# Editing a minibinder against a Bet v I/Major latex protein domain

The starting design is a 65-residue minibinder with two helices and a C-terminal tail. It has no reliably modelled position on its target, a Bet v I/Major latex protein domain-containing protein from Trapa incisa (possibly one domain of the full protein). All structures and outcomes here are computed predictions, and none is a measurement.

Target sequence: MGIVVKDMEITSTVSPARMFQAFVLESDHIFPKVHPHAFKCIELVEGDGGVGSIKKITFAEEHIKHAKHRIDLLDKEKFVYHYTWIEGDALMKVFEKISYEIKFEAHHHGSVCKVTTKFFVIGDVNLDEEKLEAGKEKFIGLFRAVEAHVLAN

Starting binder: GKAETDRQFREANATAARVERLERRLDATSSRRERRRIRRQIRAARRKLGNQRMDLSDKFTNGSD

Here is the predicted structure of the unmutated complex.
């Protein structure tokens, strides 16, 4: 198993700029607020918040503690954000890394969030590729929680 | 919640332990037929383990629990 690429789209009545602001630019405080059972805190540990910066995720979980992701691309004008989970417990010895490529675009009276996920599977790990589709539902859950936060504030 | 997550970790750890036991058994086995049977069991257990760990990875990368 090498690299598996999955695509998804999520529509929202919220504008691209507002969703990008919340889901990308303010994620460090919004994710722990809307999903405190998963995210204890998110901290910038290297860089200034731009490309090449590294964030450390501390989980609210006994069995796993930390992960890191690196910002690969951040375009505030086009609402594009790429990041990679580069190490830590969230990779679970299944993935060498996981890359997310996210773009927000205008769609009808709101937005569409387009997501490409690249799973770099460790060569001797066996898994059913169809289970990678199940991750879409979990991503949608986080997306909807952030969306609800935006609509309430 | 926490109880379900604890159960998932226990199950994944049990599967990992089974893989290790099967690998040790394979190393101790010389019969060609028996080695082939053990290898099939290892492949199945490794697939189960990969799937169990992927389910856990999704929880923490997507924050869905």
């Amino acid at each position: 198993m090498g690299i598996v690429v999955k695509d998804m789209e999520i529509t929202s009545t919220v504008s691209p700029a507002r969703m990008f602001q919340a889901f990308v630019l303010e994620s460090d405080h919004i994710f722990p607020k809307v999903h405190p059972h998963a995210f204890k805190c998110i901290e910038l540990v290297e860089g200034d918040g731009g490309v090449g910066s590294i964030k450390k995720i501390t989980f609210a979980e006994e069995h796993i503690k930390h992960a890191k992701h690196r910002i690969d691309l951040l375009d505030k004008e086009k609402f594009v954000y790429h990041y990679t989970w580069i190490e830590g417990d969230a990779l679970m010895k299944v993935f060498e890394k996981i890359s997310y490529e996210i773009k927000f675009e205008a769609h009808h009276h709101g937005s569409v969030c387009k997501v490409t996920t690249k799973f770099f599977v460790i060569g001797d790990v066996n898994l059913d590729e169809e289970k990678l589709e199940a991750g879409k539902e979990k991503f949608i859950g986080l997306f909807r929680a952030v969306e609800a936060h935006v609509l309430a504030n | 919640g926490k109880a379900e997550t604890d159960r998932q970790f226990r199950e994944a750890n049990a599967t990992a332990a089974r893989v290790e036991r099967l690998e040790r058994r394979l190393d101790a086995t010389s019969s060609r037929r028996e080695r082939r049977r053990i290898r099939r069991q290892i492949r199945a257990a490794r697939r189960k383990l990969g799937n169990q760990r992927m389910d856990l990875s999704d929880k923490f990368t997507n924050g869905s629990d």

Each mutant is built from the running best and compared with it.

## Mutant 1

K2A edits the binder's first helix, N51H and L56F its second helix, and G63F its tail. None of the old residues has a known partner. With these edits, predicted affinity falls. The binder still cannot be placed reliably, so contacts offer no explanation. The starting design remains the running best.

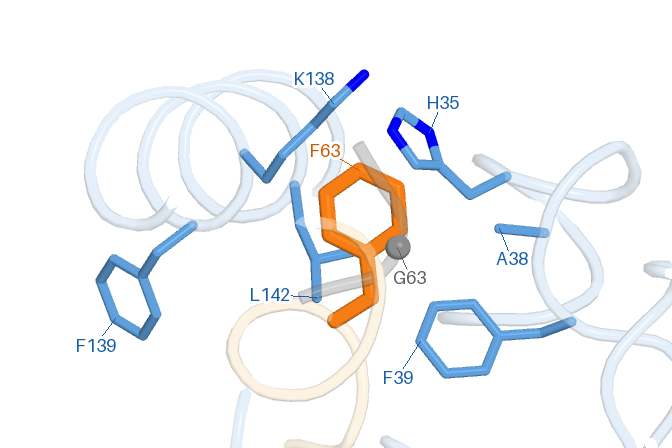
G63F near target Phe39, Lys138 and Phe139, with the old side chain in gray, the new one in orange and target residues in blue. Here and below, any dashes link polar atoms that lie close in one sampled model; the text goes by what most predictions agree on, which may be fewer bonds.

## Mutant 2

D58N removes a charge from the second helix, and N62F puts an aromatic ring in the tail, both at positions without established contacts. This sequence is predicted to bind more tightly and becomes the running best.

The binder now settles into a defined pose. Asn58 hydrogen-bonds to the backbone of target Lys131 and rests against Ala134. Phe62 lies among target Phe39, Lys138, Phe139 and Leu142. Burying a ring in this largely hydrophobic patch plausibly anchors the tail, though either edit could be responsible.

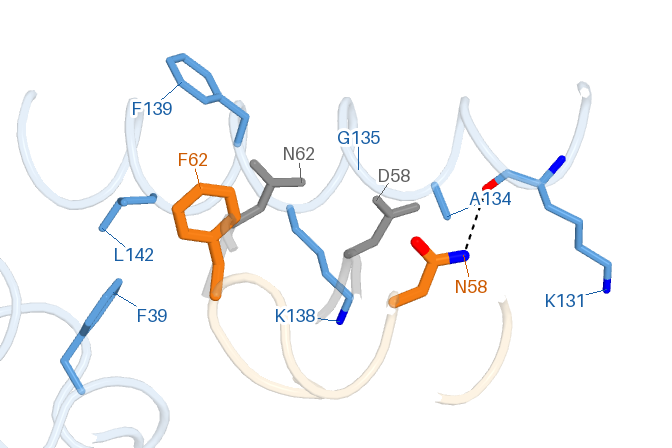
N62F and D58N with target Phe39, Lys131, Lys138, Phe139 and Leu142.

## Mutant 3

R43F replaces a second-helix arginine that grazes target Asn126, and D65A replaces the terminal aspartate, which grazes target Lys138. Binding is expected to stay about level, and neither edit is kept.

Phe43 remains peripheral. Ala65 meets target Phe139 and hydrogen-bonds through its backbone to Tyr83. Additional contacts do not necessarily improve a design.

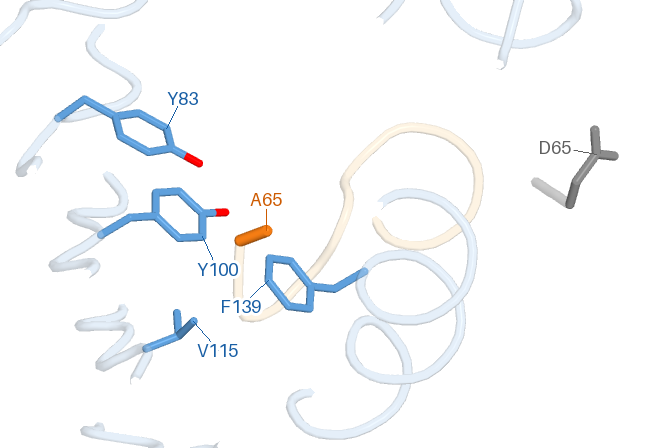
D65A with target Tyr83, Tyr100 and Phe139, the old binder overlaid on the new pose.

## Mutant 4

F60Y adds a hydroxyl to a second-helix ring in light contact with target Phe59 and Ala90. Predicted affinity falls, and the edit is discarded.

The pose also becomes uncertain. A hydroxyl is costly to bury without a hydrogen-bond partner, which may be the difficulty in these nonpolar surroundings.

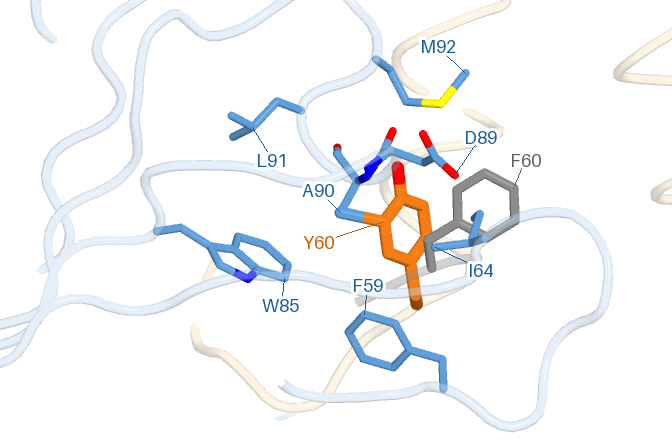
F60Y with target Phe59, Trp85 and Ala90.

## Mutant 5

M54L and S57V both lie in the second helix. Met54 contacts target Val94, Phe95, Leu127, Lys131 and Leu132, while Ser57 touches target Met92 and hydrogen-bonds to the backbone of Ala90. The mutant is predicted to bind more tightly, and both edits carry forward.

The pose shifts. Leu54 leaves target Val94 and reaches Phe119, and Val57 nestles against target Trp85, Ala90, Phe95 and Ile98. In the first helix, binder Phe9 moves from target Met92 to Lys65 and Asp89. Together, the branched side chains probably fill this hydrophobic surface well enough to outweigh the lost serine hydrogen bond.

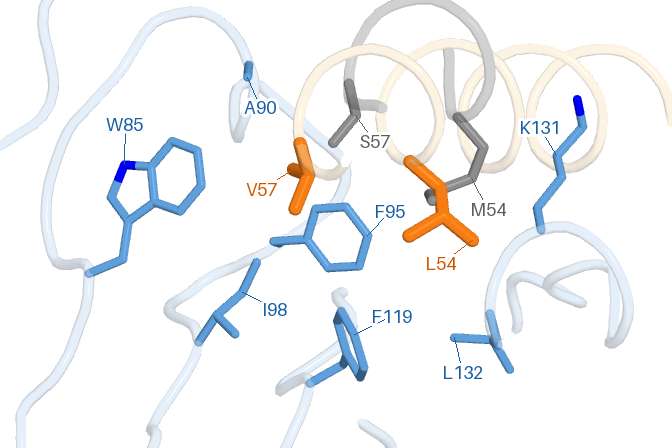
M54L and S57V with target Trp85, Phe95, Ile98, Phe119 and Leu132.

## Mutant 6

K2L removes a positive charge from the start of the first helix, where Lys2 brushes target Glu61 and Glu62. Binding is expected to stay roughly level, so the running best is unchanged.

Leu2 only skims target Glu61. Neither side chain seems engaged enough to matter much.

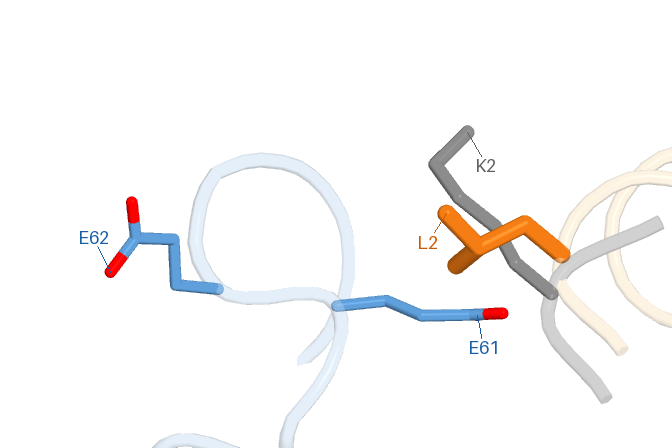
K2L beside target Glu61 and Glu62.

## Mutant 7

R53K exchanges one cation for another in the second helix. Arg53 hydrogen-bonds to the backbones of target Asp89 and Met92 and lies against Ala90 and Val94. Predicted affinity holds about steady, and arginine is retained.

Lys53 keeps these interactions except the bond to target Met92, which suggests that this bond is dispensable.

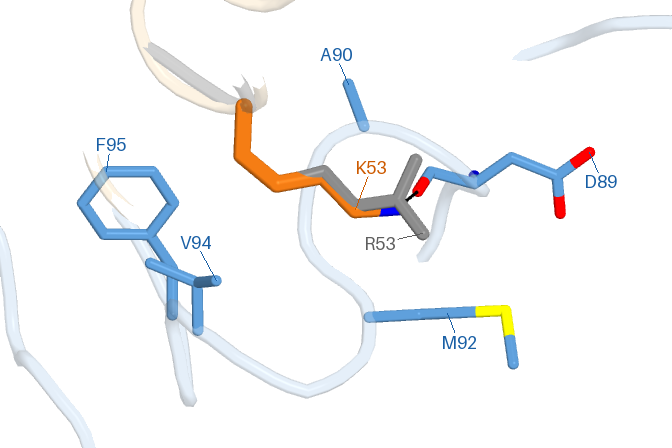
R53K with target Asp89, Ala90, Met92 and Val94.

## Mutant 8

This mutant combines K2S, N58L, T61I and F62P. Lys2 lies loosely by target Glu61 and Glu62, Asn58 bonds to the backbone of target Lys131, and Thr61, at the end of the second helix, touches target Tyr100. Phe62 contacts target Lys138 and Phe139, and its backbone bonds to His35. The sequence is predicted to bind far more loosely and is dropped.

No dependable pose remains. Leucine cannot make asparagine's side-chain hydrogen bond, and proline has neither an aromatic ring nor a backbone NH. Both are plausible causes, but the edits cannot be separated.

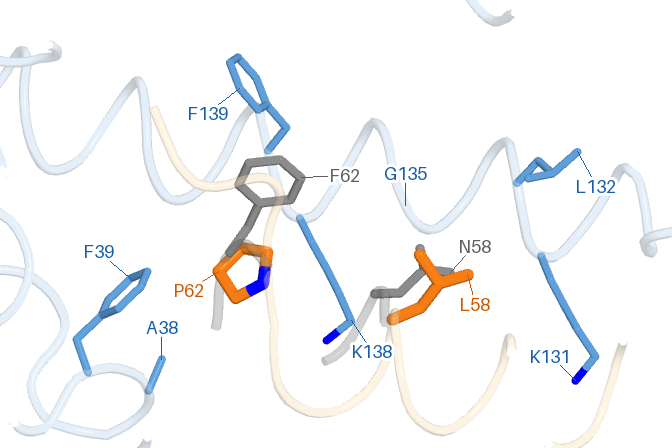
F62P and N58L with target Phe39, Lys131, Gly135, Lys138 and Phe139.

## Mutant 9

V57S restores serine where valine meets target Trp85, Ala90, Phe95 and Ile98. D65P replaces the terminal aspartate, which lightly touches target Lys138. Binding is expected to decrease sharply, and the running best stands.

The pose shifts, returning Ser57 to target Ala90 and Met92, and binder Glu20 loses its salt bridge to target Lys93. Pro65 finds hydrophobic partners, including target Phe23 and Tyr83. These apparently cannot replace the valine's packing, although the proline may itself do harm.

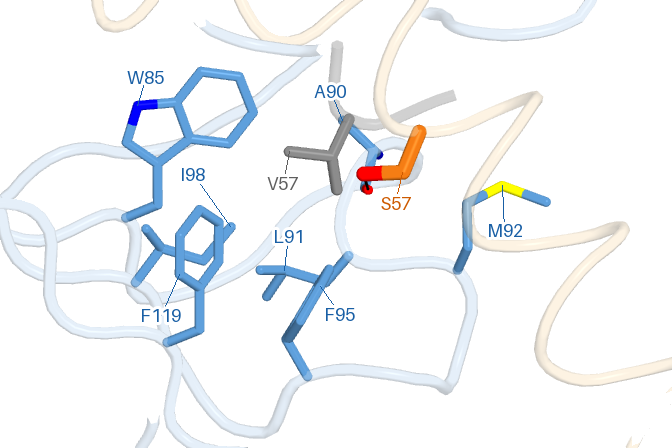
V57S with target Trp85, Ala90, Met92, Phe95 and Ile98.

## Mutant 10

V57A shortens the valine beside target Trp85 and Ile98, while N58Q lengthens the amide that bonds to the backbone of target Lys131. Predicted affinity falls steeply, and both edits are rejected.

The model no longer places the binder with confidence. Alanine may leave a cavity, and glutamine may overshoot the backbone partner. Either could account for the loss.

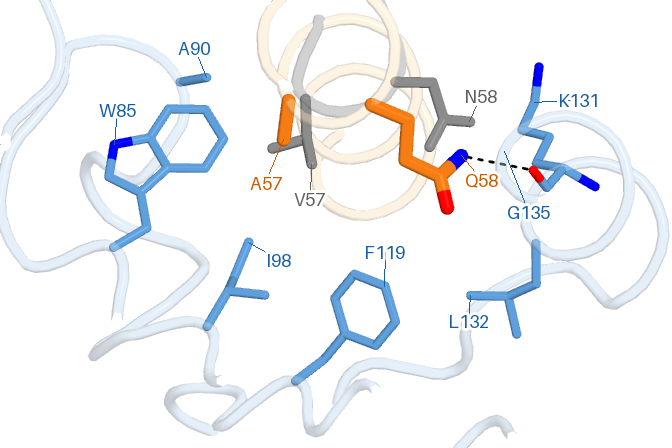
V57A and N58Q with target Trp85, Ile98, Lys131 and Gly135.

## Mutant 11

R47N shortens a second-helix side chain that makes only glancing contact with target Asn126. The mutant is predicted to bind more tightly and becomes the running best.

Asn47 sits against target Asn126 and hydrogen-bonds to its backbone. A short amide probably suits this nearby loop better than a long, flexible arginine. The gain comes even though binder Leu54 eases away from target Phe119, and binder Thr61 from target Tyr100.

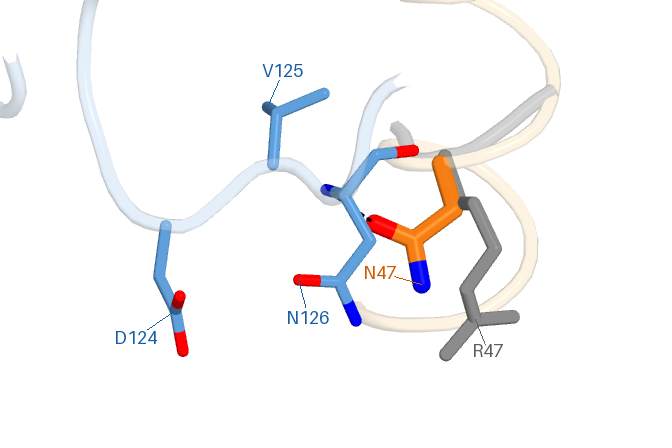
R47N beside target Asp124, Val125 and Asn126.

## Mutant 12

N13D, R24A and D27A alter first-helix residues that have no persistent contact with the target. Binding is expected to increase, and all three edits are kept.

The new residues make no lasting contact either, so the interface does not explain the gain. Alanine favors helices and might steady the binder's own fold.

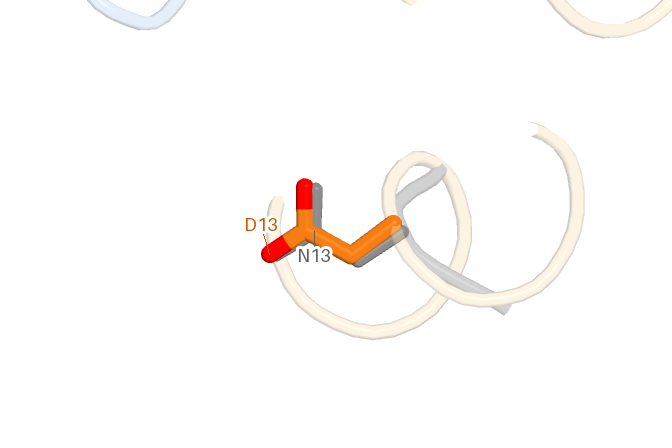
N13D, with no target residue near enough to be drawn.

## Mutant 13

T61V swaps a hydroxyl for a methyl group where Thr61 skims target Phe39, Trp85 and Tyr100. Predicted affinity falls, and threonine stays.

Val61 lies against target Trp85, a seemingly suitable partner. Because valine and threonine are similar in size, simple crowding is not an obvious cause, and the contacts leave the result unexplained.

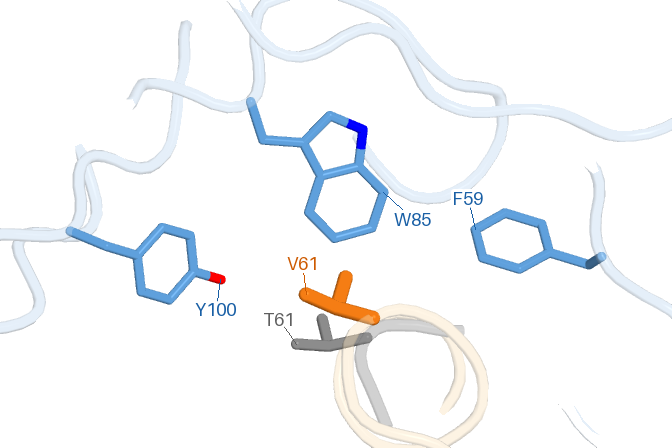
T61V with target Phe59, Trp85 and Tyr100.

## Mutant 14

D6N neutralizes a first-helix aspartate near the like charge of target Glu62. D55Y replaces a second-helix aspartate that forms a salt bridge with target Lys131, and T61L enlarges the threonine near target Trp85. The sequence is predicted to bind much more loosely and is set aside.

Asn6 grazes target His63, Tyr55 touches target Lys131 without the salt bridge, and Leu61 presses against target Phe59 and Trp85. Binder Phe9 leaves target Lys65 and Asp89, and binder Lys2 loses a salt bridge to target Glu62. The first helix seems to be displaced, but no single edit can be blamed.

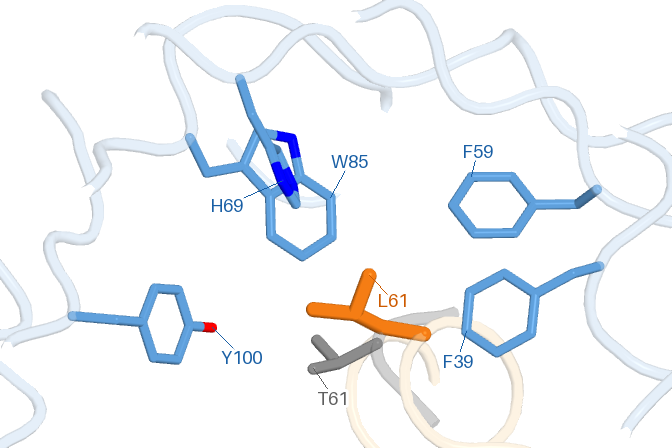
T61L with target Phe39, Phe59, Trp85 and Tyr100.

## Mutant 15

G50P places proline within the second helix, where glycine lightly touches target Val94, Phe95, Val125 and Leu127. Binding is expected to decrease greatly, so glycine is retained.

Pro50 contacts target Val94 and Val125, but binder Asn47 and Arg53 lose their bonds to the backbones of target Asn126 and Asp89, respectively. Proline cannot donate a helical hydrogen bond and probably distorts this stretch, pulling both residues out of position.

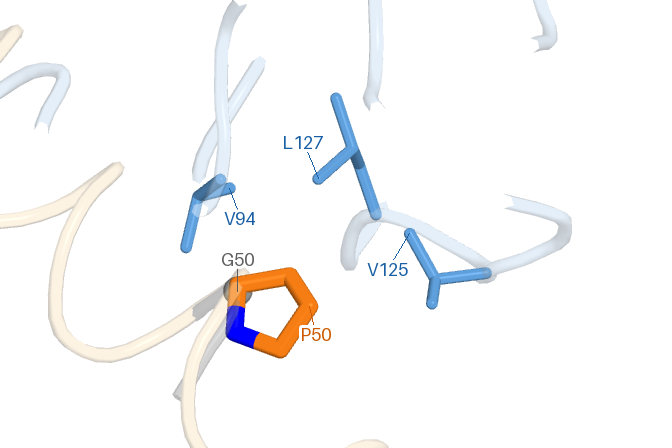
G50P with target Val94, Val125 and Leu127.

## Mutant 16

This mutant combines D55V, T61A, F62W and S64E. Asp55 pairs with target Lys131, and Thr61 skims target Phe39, Trp85 and Tyr100. In the tail, Phe62 contacts target Lys138, Phe139 and Leu142 and bonds through its backbone to His35, while Ser64 grazes target Lys138. Predicted affinity rises, and the mutant becomes the running best.

Trp62 gives up the bond to target His35 but extends its packing to Phe23 and Tyr100. Glu64 forms a salt bridge with target Lys138 and bonds through its backbone to His37, although it also approaches the like-charged Glu61. Val55 touches target Lys131 without a salt bridge, and Ala61 makes only light contact. A better-filled pocket and the new charge pair are likely contributors, though neither is tested alone.

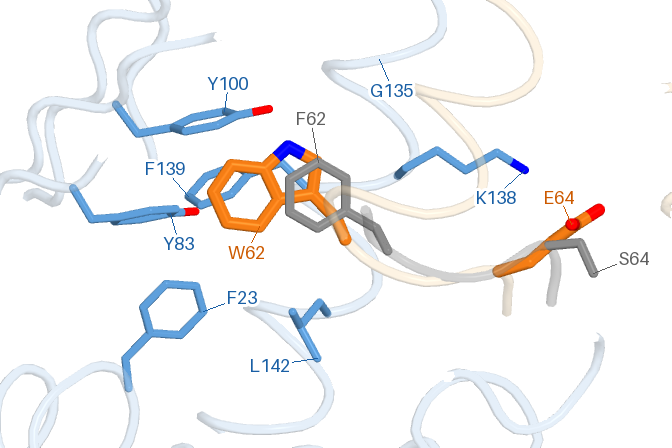
F62W and S64E with target Phe23, Tyr100, Lys138, Phe139 and Leu142.

## What the target wants from a binder

The overall best is mutant 16, which has a confidently modelled interface and is predicted to bind far better than the starting design. It carries N13D, R24A, D27A, R47N, M54L, D55V, S57V, D58N, T61A, N62W and S64E.

Final binder: GKAETDRQFREADATAARVERLEARLAATSSRRERRRIRRQIRAARNKLGNQRLVLVNKFAWGED

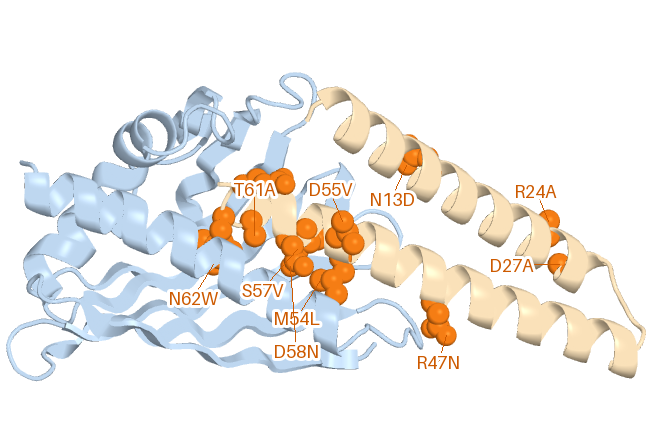
The final complex, with the target in pale blue, the binder in pale orange and side chains that differ from the start as orange spheres.

The predictions favor an interface carried by the binder's second helix and tail. Branched hydrophobic residues at binder positions 54 and 57 cover the surface formed by target Trp85, Phe95, Ile98, Phe119 and Leu132. Phenylalanine at 60 meets target Phe59 and Trp85, and a large aromatic at 62 reaches target Phe23, Phe139 and Leu142.

Around this core, the predictions favor polar side chains that reach the target's backbone: asparagine at binder positions 47, 51 and 58, and arginine or lysine at 53. Glutamate at 64 complements target Lys138. Of the edits retained, only R47N is tested alone, so the others are supported as combinations.

The predictions disfavor proline at binder position 50, tyrosine at 60 and valine at 61. More tentatively, they argue against shrinking Val57, replacing Asn58, removing the aromatic ring at 62 or putting a bulky residue at 61.